# Nanobody mutations at a helical site on prophage protein gp16

An arginine on a helix is the landmark of this site on the Mu-like prophage protein gp16 from Comamonadaceae. Around it lie a hydrophobic patch and loops rich in charged residues. The binder is a 115-residue nanobody, and all structures and binding effects described here are computed, not measured.

Target sequence: MSKLARDNRNADLARIHMAKAQLGMDDATYRTVLMTQCGVSSARDLDHAGRQRMLRYLQTQGAAPAKKRPFGQPEKIEWLWKKLGEAQRIRDASPQALLAFIARVTGTGYSHARFLPVADATKVIEALKAMLNRPKADARP

Starting nanobody: QVQLQESGGGLVQPGGSLRLSCAASGSSVSNYFVGWYRQPPGKQREWVATIDLGGSTTYADSVKGRFAISRDNAKNTVYLQMNDLKPEDTAVYYCNAFYGDYQSWGQGTQVTVSS

Folding the sequences together gives this model.
Amino acid sequence: MSKLARDNRNADLARIHMAKAQLGMDDATYRTVLMTQCGVSSARDLDHAGRQRMLRYLQTQGAAPAKKRPFGQPEKIEWLWKKLGEAQRIRDASPQALLAFIARVTGTGYSHARFLPVADATKVIEALKAMLNRPKADARP
Amino acid sequence: QVQLQESGGGLVQPGGSLRLSCAASGSSVSNYFVGWYRQPPGKQREWVATIDLGGSTTYADSVKGRFAISRDNAKNTVYLQMNDLKPEDTAVYYCNAFYGDYQSWGQGTQVTVSS
């Protein structure tokens, strides 16, 4: 566990509040669920494990997951790079060449695509799409 | 293949401005991502700015708000406008054209910021 990882109480409570609102759950039902699922009468009394249990329960009831980075950005980057190699738009489709390309596009060296912040991953995806979508006559400069 | 030649470096006082040029030949500069890098004396080369295929720009934190990268397709040239220059901006500046795994470097142009 990195030394920067920690209990994010306020973020968890915000996610629980969002999930309650998404489900349209009235306050009486919400307090009943807190008591039956977590043994407390208020969300502020939840410990870390209790907040995670509550979030999981609300998701099983149809609430959207807590905010997180878009699904599949690292996988999309790797897929696009593979497609560029298959289409002969690039000569070296290795993971090392991908990481070097990412570093040139973003200005930051990463050891894997999964570590890109959402904004950098979006920028890399758009760069890769632009390369893949070039007219066939100009496919590789 | 693309060949690159930087120009526009020189000696400038702190707070001054310079515009660097990266002239491309052998291919259109619009076919590439273009980045500017710099190598300060005794230090490793560091990234400064990039302009992508669509013209979107990205900057290192140390130059944001002071430097601007741009492209002129008619002149086949990428520019780096450098404003509010500081002694720490002293370096050899290189342009780099890249596309996937392919890249090409210019020869560099010296920028010196001194009283």

Numbering is sequential along each chain and follows no antibody scheme. The arginine, target R104, meets binder T50, F98, G100 and Q103 in the starting complex. Each round applies two binder mutations to the working design, the best one so far.

## Round 1: N to G at position 31, Y to H at position 32

As a result of these CDR1 mutations, predicted affinity is lost. Binder N31 hydrogen-bonds to target R134 and rests against target P141, whereas G31 only grazes the proline. H32 contacts that proline as Y32 does, so the missing amide is the likelier cause. The working design is unchanged.

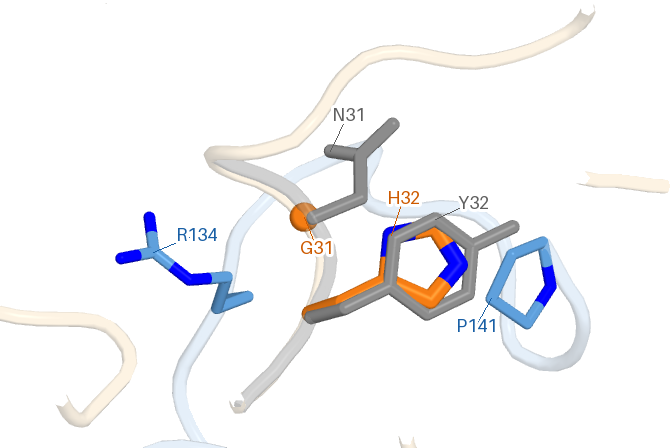
N to G at position 31 and Y to H at position 32 beside target R134 and P141, with old side chains gray, new ones orange and target residues blue. In every panel, a dashed line is a polar contact in that particular model; only those that persist from model to model count as bonds in the text.

## Round 2: F to P at position 98, Y to F at position 99

Per the model, binding after this CDR3 pair moves sharply downward, and the variant has no reliable placement. In the working design, F98 lies against target F101, R104 and V105, while Y99 hydrogen-bonds to the backbone of target M131 and A139. Proline removes an aromatic ring and constrains the loop, a plausible but unisolated cause. Neither mutation is kept.

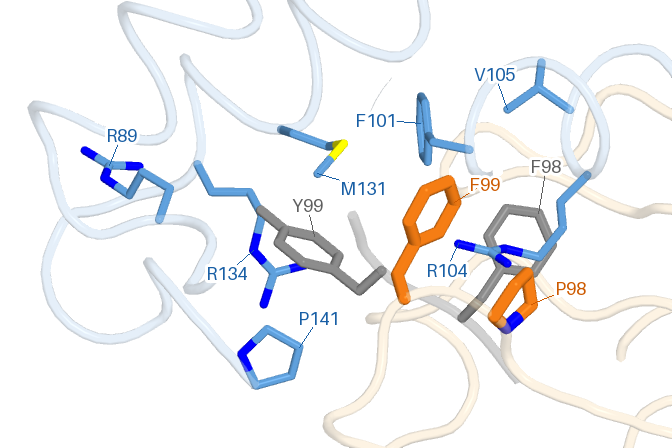
F to P at position 98 and Y to F at position 99, overlaid on the earlier pose near target F101, R104, V105 and M131.

## Round 3: F to I at position 33, T to L at position 50

The bottom line is much poorer predicted binding, with no dependable model of the complex. Binder F33 covers target F101, A127 and M131, and T50 hydrogen-bonds to the target R104 backbone. Isoleucine lacks the flat ring and leucine lacks the hydroxyl, so either could be responsible. Both are discarded.

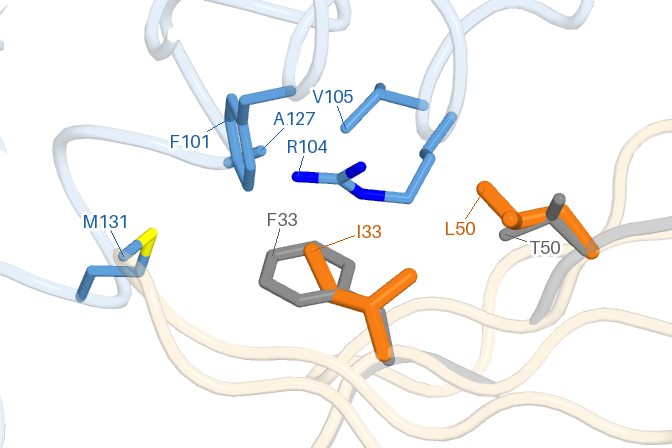
F to I at position 33 and T to L at position 50, overlaid on the earlier pose near target F101, R104, A127 and M131.

## Round 4: S to G at position 56, Y to F at position 99

With these mutations, predicted affinity is gained, and the variant becomes the working design. Position 56 in CDR2 has no stable target contact before or after. Binder F99 stays against target M131 and R134 but gives up the tyrosine's hydrogen bonds and its contact with target P141. Binder N31 also leaves that proline, W47 leaves target T106, and T50 loses its hydrogen bond.

These losses do not explain the gain. The result does point to P98 as the main problem in round 2.

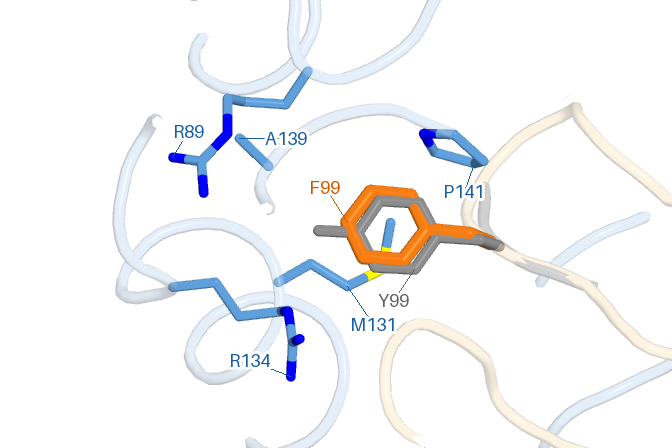
Y to F at position 99 beside target M131, R134, A139 and P141.

## Round 5: N to R at position 31, G to R at position 100

Relative to the working design, modelled binding moves far downward, and the pair is dropped. The variant cannot be placed with confidence. Binder N31 and the G100 backbone ordinarily hydrogen-bond to target R134 and R104, respectively. Two long cations beside these arginines may bring both repulsion and crowding.

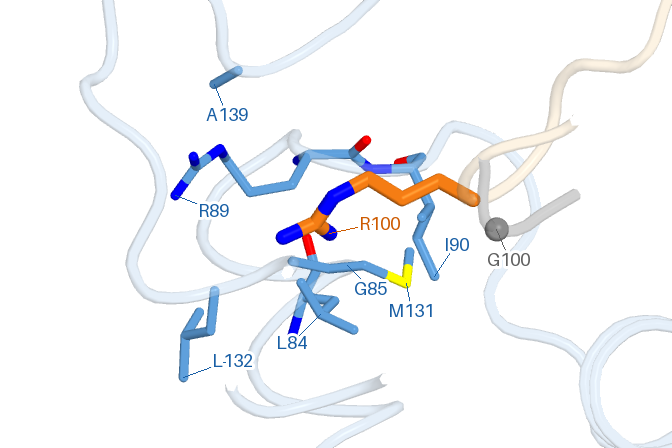
G to R at position 100, overlaid on the earlier pose near target L84, R89, I90 and M131.

## Round 6: G to Y at position 100, D to W at position 101

The net result is far weaker predicted binding and an unresolved pose, so neither mutation stays. Binder D101 lies along target R91 and D92 and hydrogen-bonds to their backbone, despite sharing the charge of D92. Tryptophan removes that like-charge pairing, but it also removes the carboxylate's hydrogen-bond acceptors. Two bulky rings may be too much for this part of CDR3.

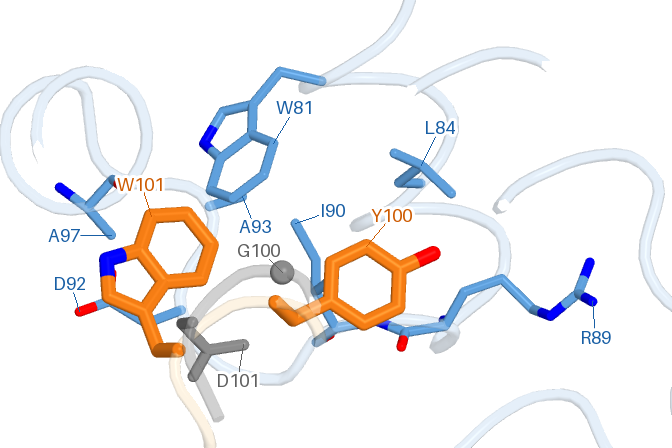
G to Y at position 100 and D to W at position 101, overlaid on the earlier pose near target W81, I90, D92 and A97.

## Round 7: Y to F at position 32, F to W at position 99

These mutations bring a large gain in predicted affinity, and both enter the working design. Binder W99 keeps the contacts with target M131 and R134, extends to A139 and P141, and hydrogen-bonds to the target R89 backbone. Indole offers a broader surface than phenylalanine and an NH donor, which plausibly suits this junction of helix and loops.

Binder F32 meets target P141, where Y32 has no lasting contact. The W47 contact with target T106 and the T50 hydrogen bond also return. The two mutations' contributions are not separated.

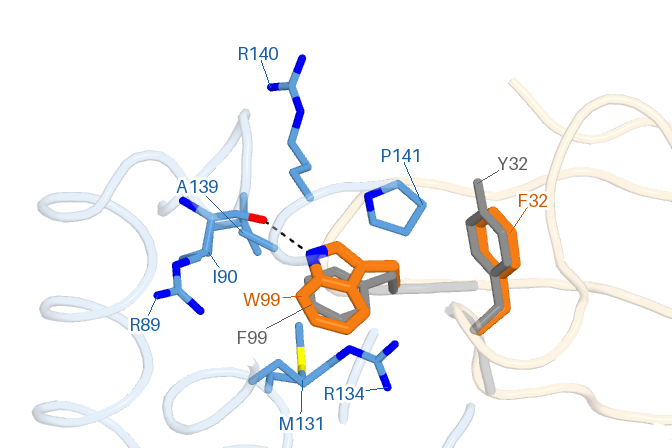
Y to F at position 32 and F to W at position 99 beside target R89, M131, R134 and P141.

## Round 8: L to Y at position 53, G to I at position 100

Computed binding moves steeply downward, leaving no trustworthy pose, and the pair is set aside. In the working design, L53 fits against target A130 and M131, where tyrosine may be too large. Isoleucine puts a branched side chain where the G100 backbone approaches target R104. Either could disturb the fit.

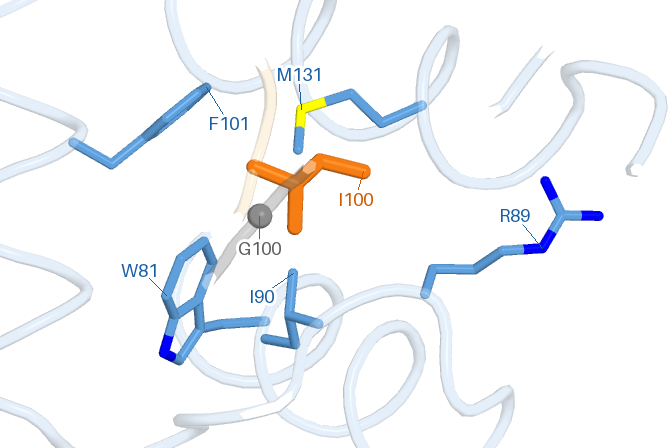
G to I at position 100 beside target W81, I90, F101 and M131.

## Round 9: T to I at position 58, G to Q at position 100

The bottom line is much poorer predicted binding, so the working design stands. The model finds no convincing arrangement for the variant. Binder T58 only brushes target V105 and K123, which casts more suspicion on position 100. Glutamine is neutral and flexible, suggesting that the difficulty there is space or backbone geometry.

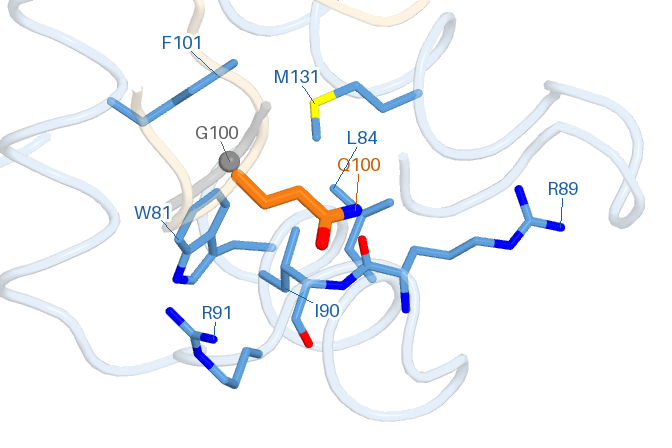
G to Q at position 100, overlaid on the earlier pose near target W81, I90, F101 and M131.

## Round 10: W to Y at position 99, Q to G at position 103

As a result of this pair, much predicted affinity is lost, and the binder's placement becomes uncertain. Tyrosine replaces the indole that reaches the target R89 backbone, and glycine removes the side chain lying against target R104. Y99 is compatible with a defined complex in the starting design, so losing Q103 may contribute. Neither is carried forward.

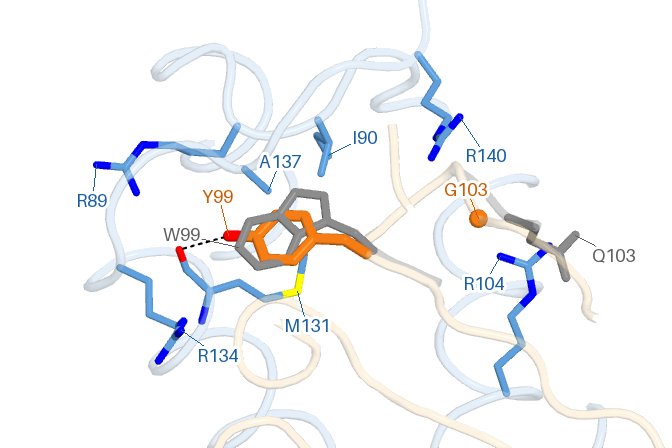
W to Y at position 99 and Q to G at position 103 beside target R89, R104, M131 and R134.

## Round 11: S to L at position 30, D to E at position 101

Per the model, binding moves downward, and the working design is retained. Binder E101 preserves the aspartate's contacts with target R91 and D92, but L30 loses the backbone hydrogen bond from S30 to target R134 and scarcely reaches it. Binder W47 again leaves target T106, and T50 loses its hydrogen bond. These remote changes suggest a shifted binder, which either mutation could cause.

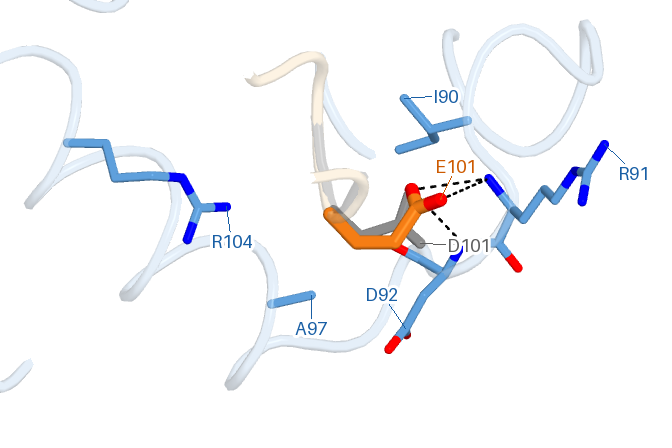
D to E at position 101 beside target R91, D92 and R104.

## Round 12: F to Y at position 32, G to P at position 100

The outcome is far poorer predicted binding, and the pair is not adopted. Binder Y32 keeps the contact with target P141. P100 retains the backbone hydrogen bond to target R104 and adds contacts with target W81, I90, F101 and M131.

Elsewhere, binder F33 reaches target V105, and the T57 and W99 backbones bond to target K123 and R104, respectively. However, W99 leaves target A139 and D101 detaches from target D92. Proline may fill hydrophobic space at the cost of displacing its neighbors.

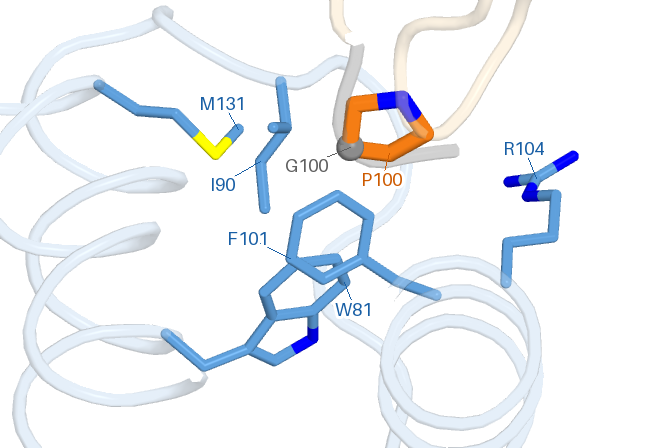
G to P at position 100 beside target W81, I90, F101, R104 and M131.

## Round 13: T to R at position 58, D to T at position 101

Predicted affinity falls substantially, and both mutations are dropped. Where T58 is marginal, binder R58 forms a salt bridge with target D120, hydrogen-bonds to the target T106 backbone, and contacts T106 and K123. Binder T101 touches target D92 and A97 but loses the backbone hydrogen bonds to target R91 and D92. The new peripheral contacts apparently cannot replace the carboxylate's hold on that loop.

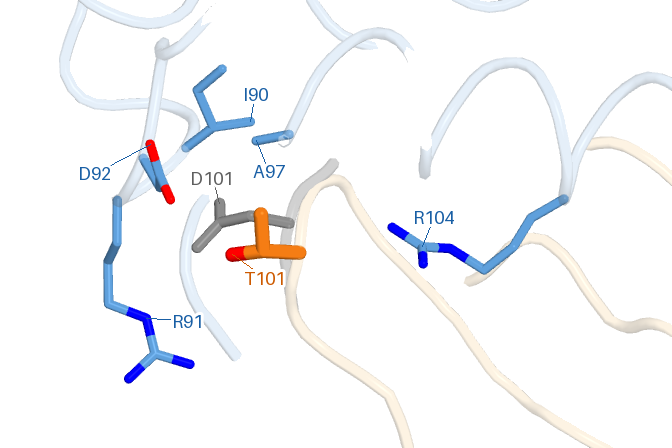
D to T at position 101 beside target R91, D92 and A97.

## Round 14: S to R at position 30, F to H at position 33

Modelled binding moves downward, leaving the working design as it is. Binder R30 loses the hydrogen bond to target R134, possibly through charge repulsion. H33 keeps the contacts with target F101, A127 and M131, but its polar ring probably suits them less well. Binder T50, D52 and T57 gain contacts with target V105, A127 and K123, respectively, while binder D101 no longer rests against target R91.

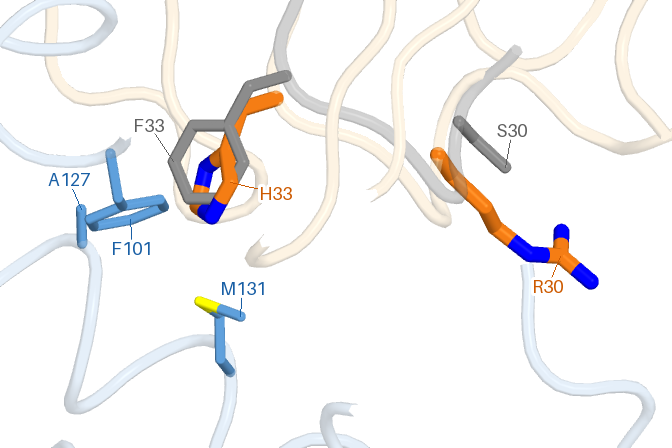
S to R at position 30 and F to H at position 33, with target F101, A127 and M131.

## Round 15: V to I at position 29, F to Y at position 32

The bottom line is improved predicted binding, and this variant becomes the working design. Neither V29 nor I29 holds a target contact, and Y32 gives up the contact of F32 with target P141. The contacts leave the gain unexplained. The tolerated return of Y32 does suggest that W99 drives round 7 and P100 drives round 12.

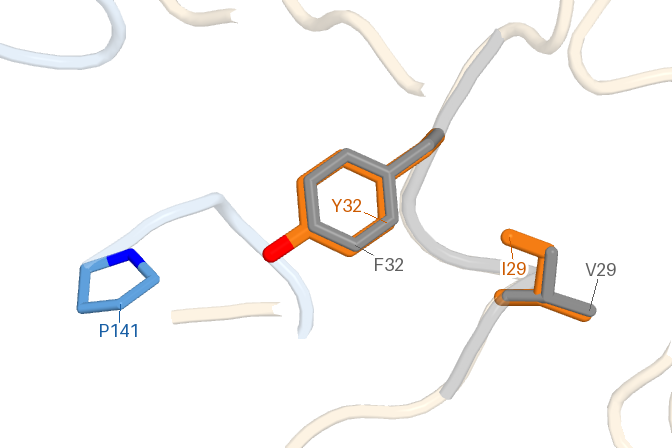
V to I at position 29 and F to Y at position 32, with target P141.

## Final design

The round 15 variant is the best overall, with a confidently modelled interface and much stronger predicted binding than the start. It carries V to I at position 29, S to G at position 56, and Y to W at position 99.

Final nanobody: QVQLQESGGGLVQPGGSLRLSCAASGSSISNYFVGWYRQPPGKQREWVATIDLGGGTTYADSVKGRFAISRDNAKNTVYLQMNDLKPEDTAVYYCNAFWGDYQSWGQGTQVTVSS

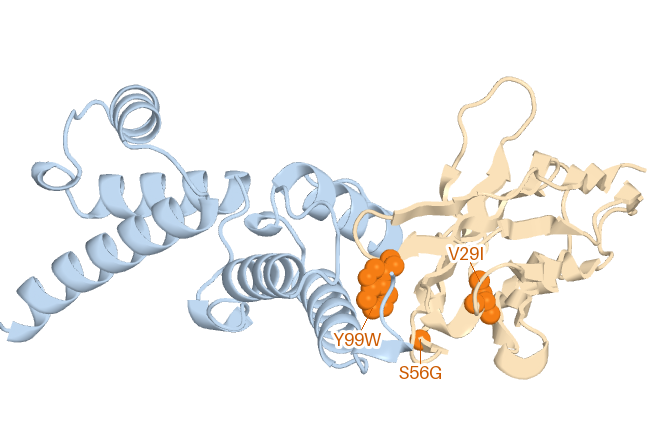
The final complex, with the target pale blue, the binder pale orange, and side chains that differ from the start as orange spheres.

## What the predictions favor

Because the mutations come in pairs, preferences at single positions are inferences. The predictions favor hydrophobic cover over the target's helices: binder F33 and F98 around target F101, L53 on target A130 and M131, and W99 on target M131 and R134 with a hydrogen bond to the R89 backbone. Framework W47 extends the interface to target T106 and G107.

Polar contacts surround this core. Binder T50, G100 and Q103 engage target R104, the small polar S30 and N31 engage target R134, and a carboxylate at binder position 101, preferably aspartate, holds the backbone of target R91 and D92.

Replacing G100 is the clearest thing to avoid, since every variant that does so has far poorer predicted binding. The predictions also disfavor proline at position 98, arginine at positions 30 and 31, and trading the core phenylalanines or the D101 hydrogen bonds for new contacts at the edge.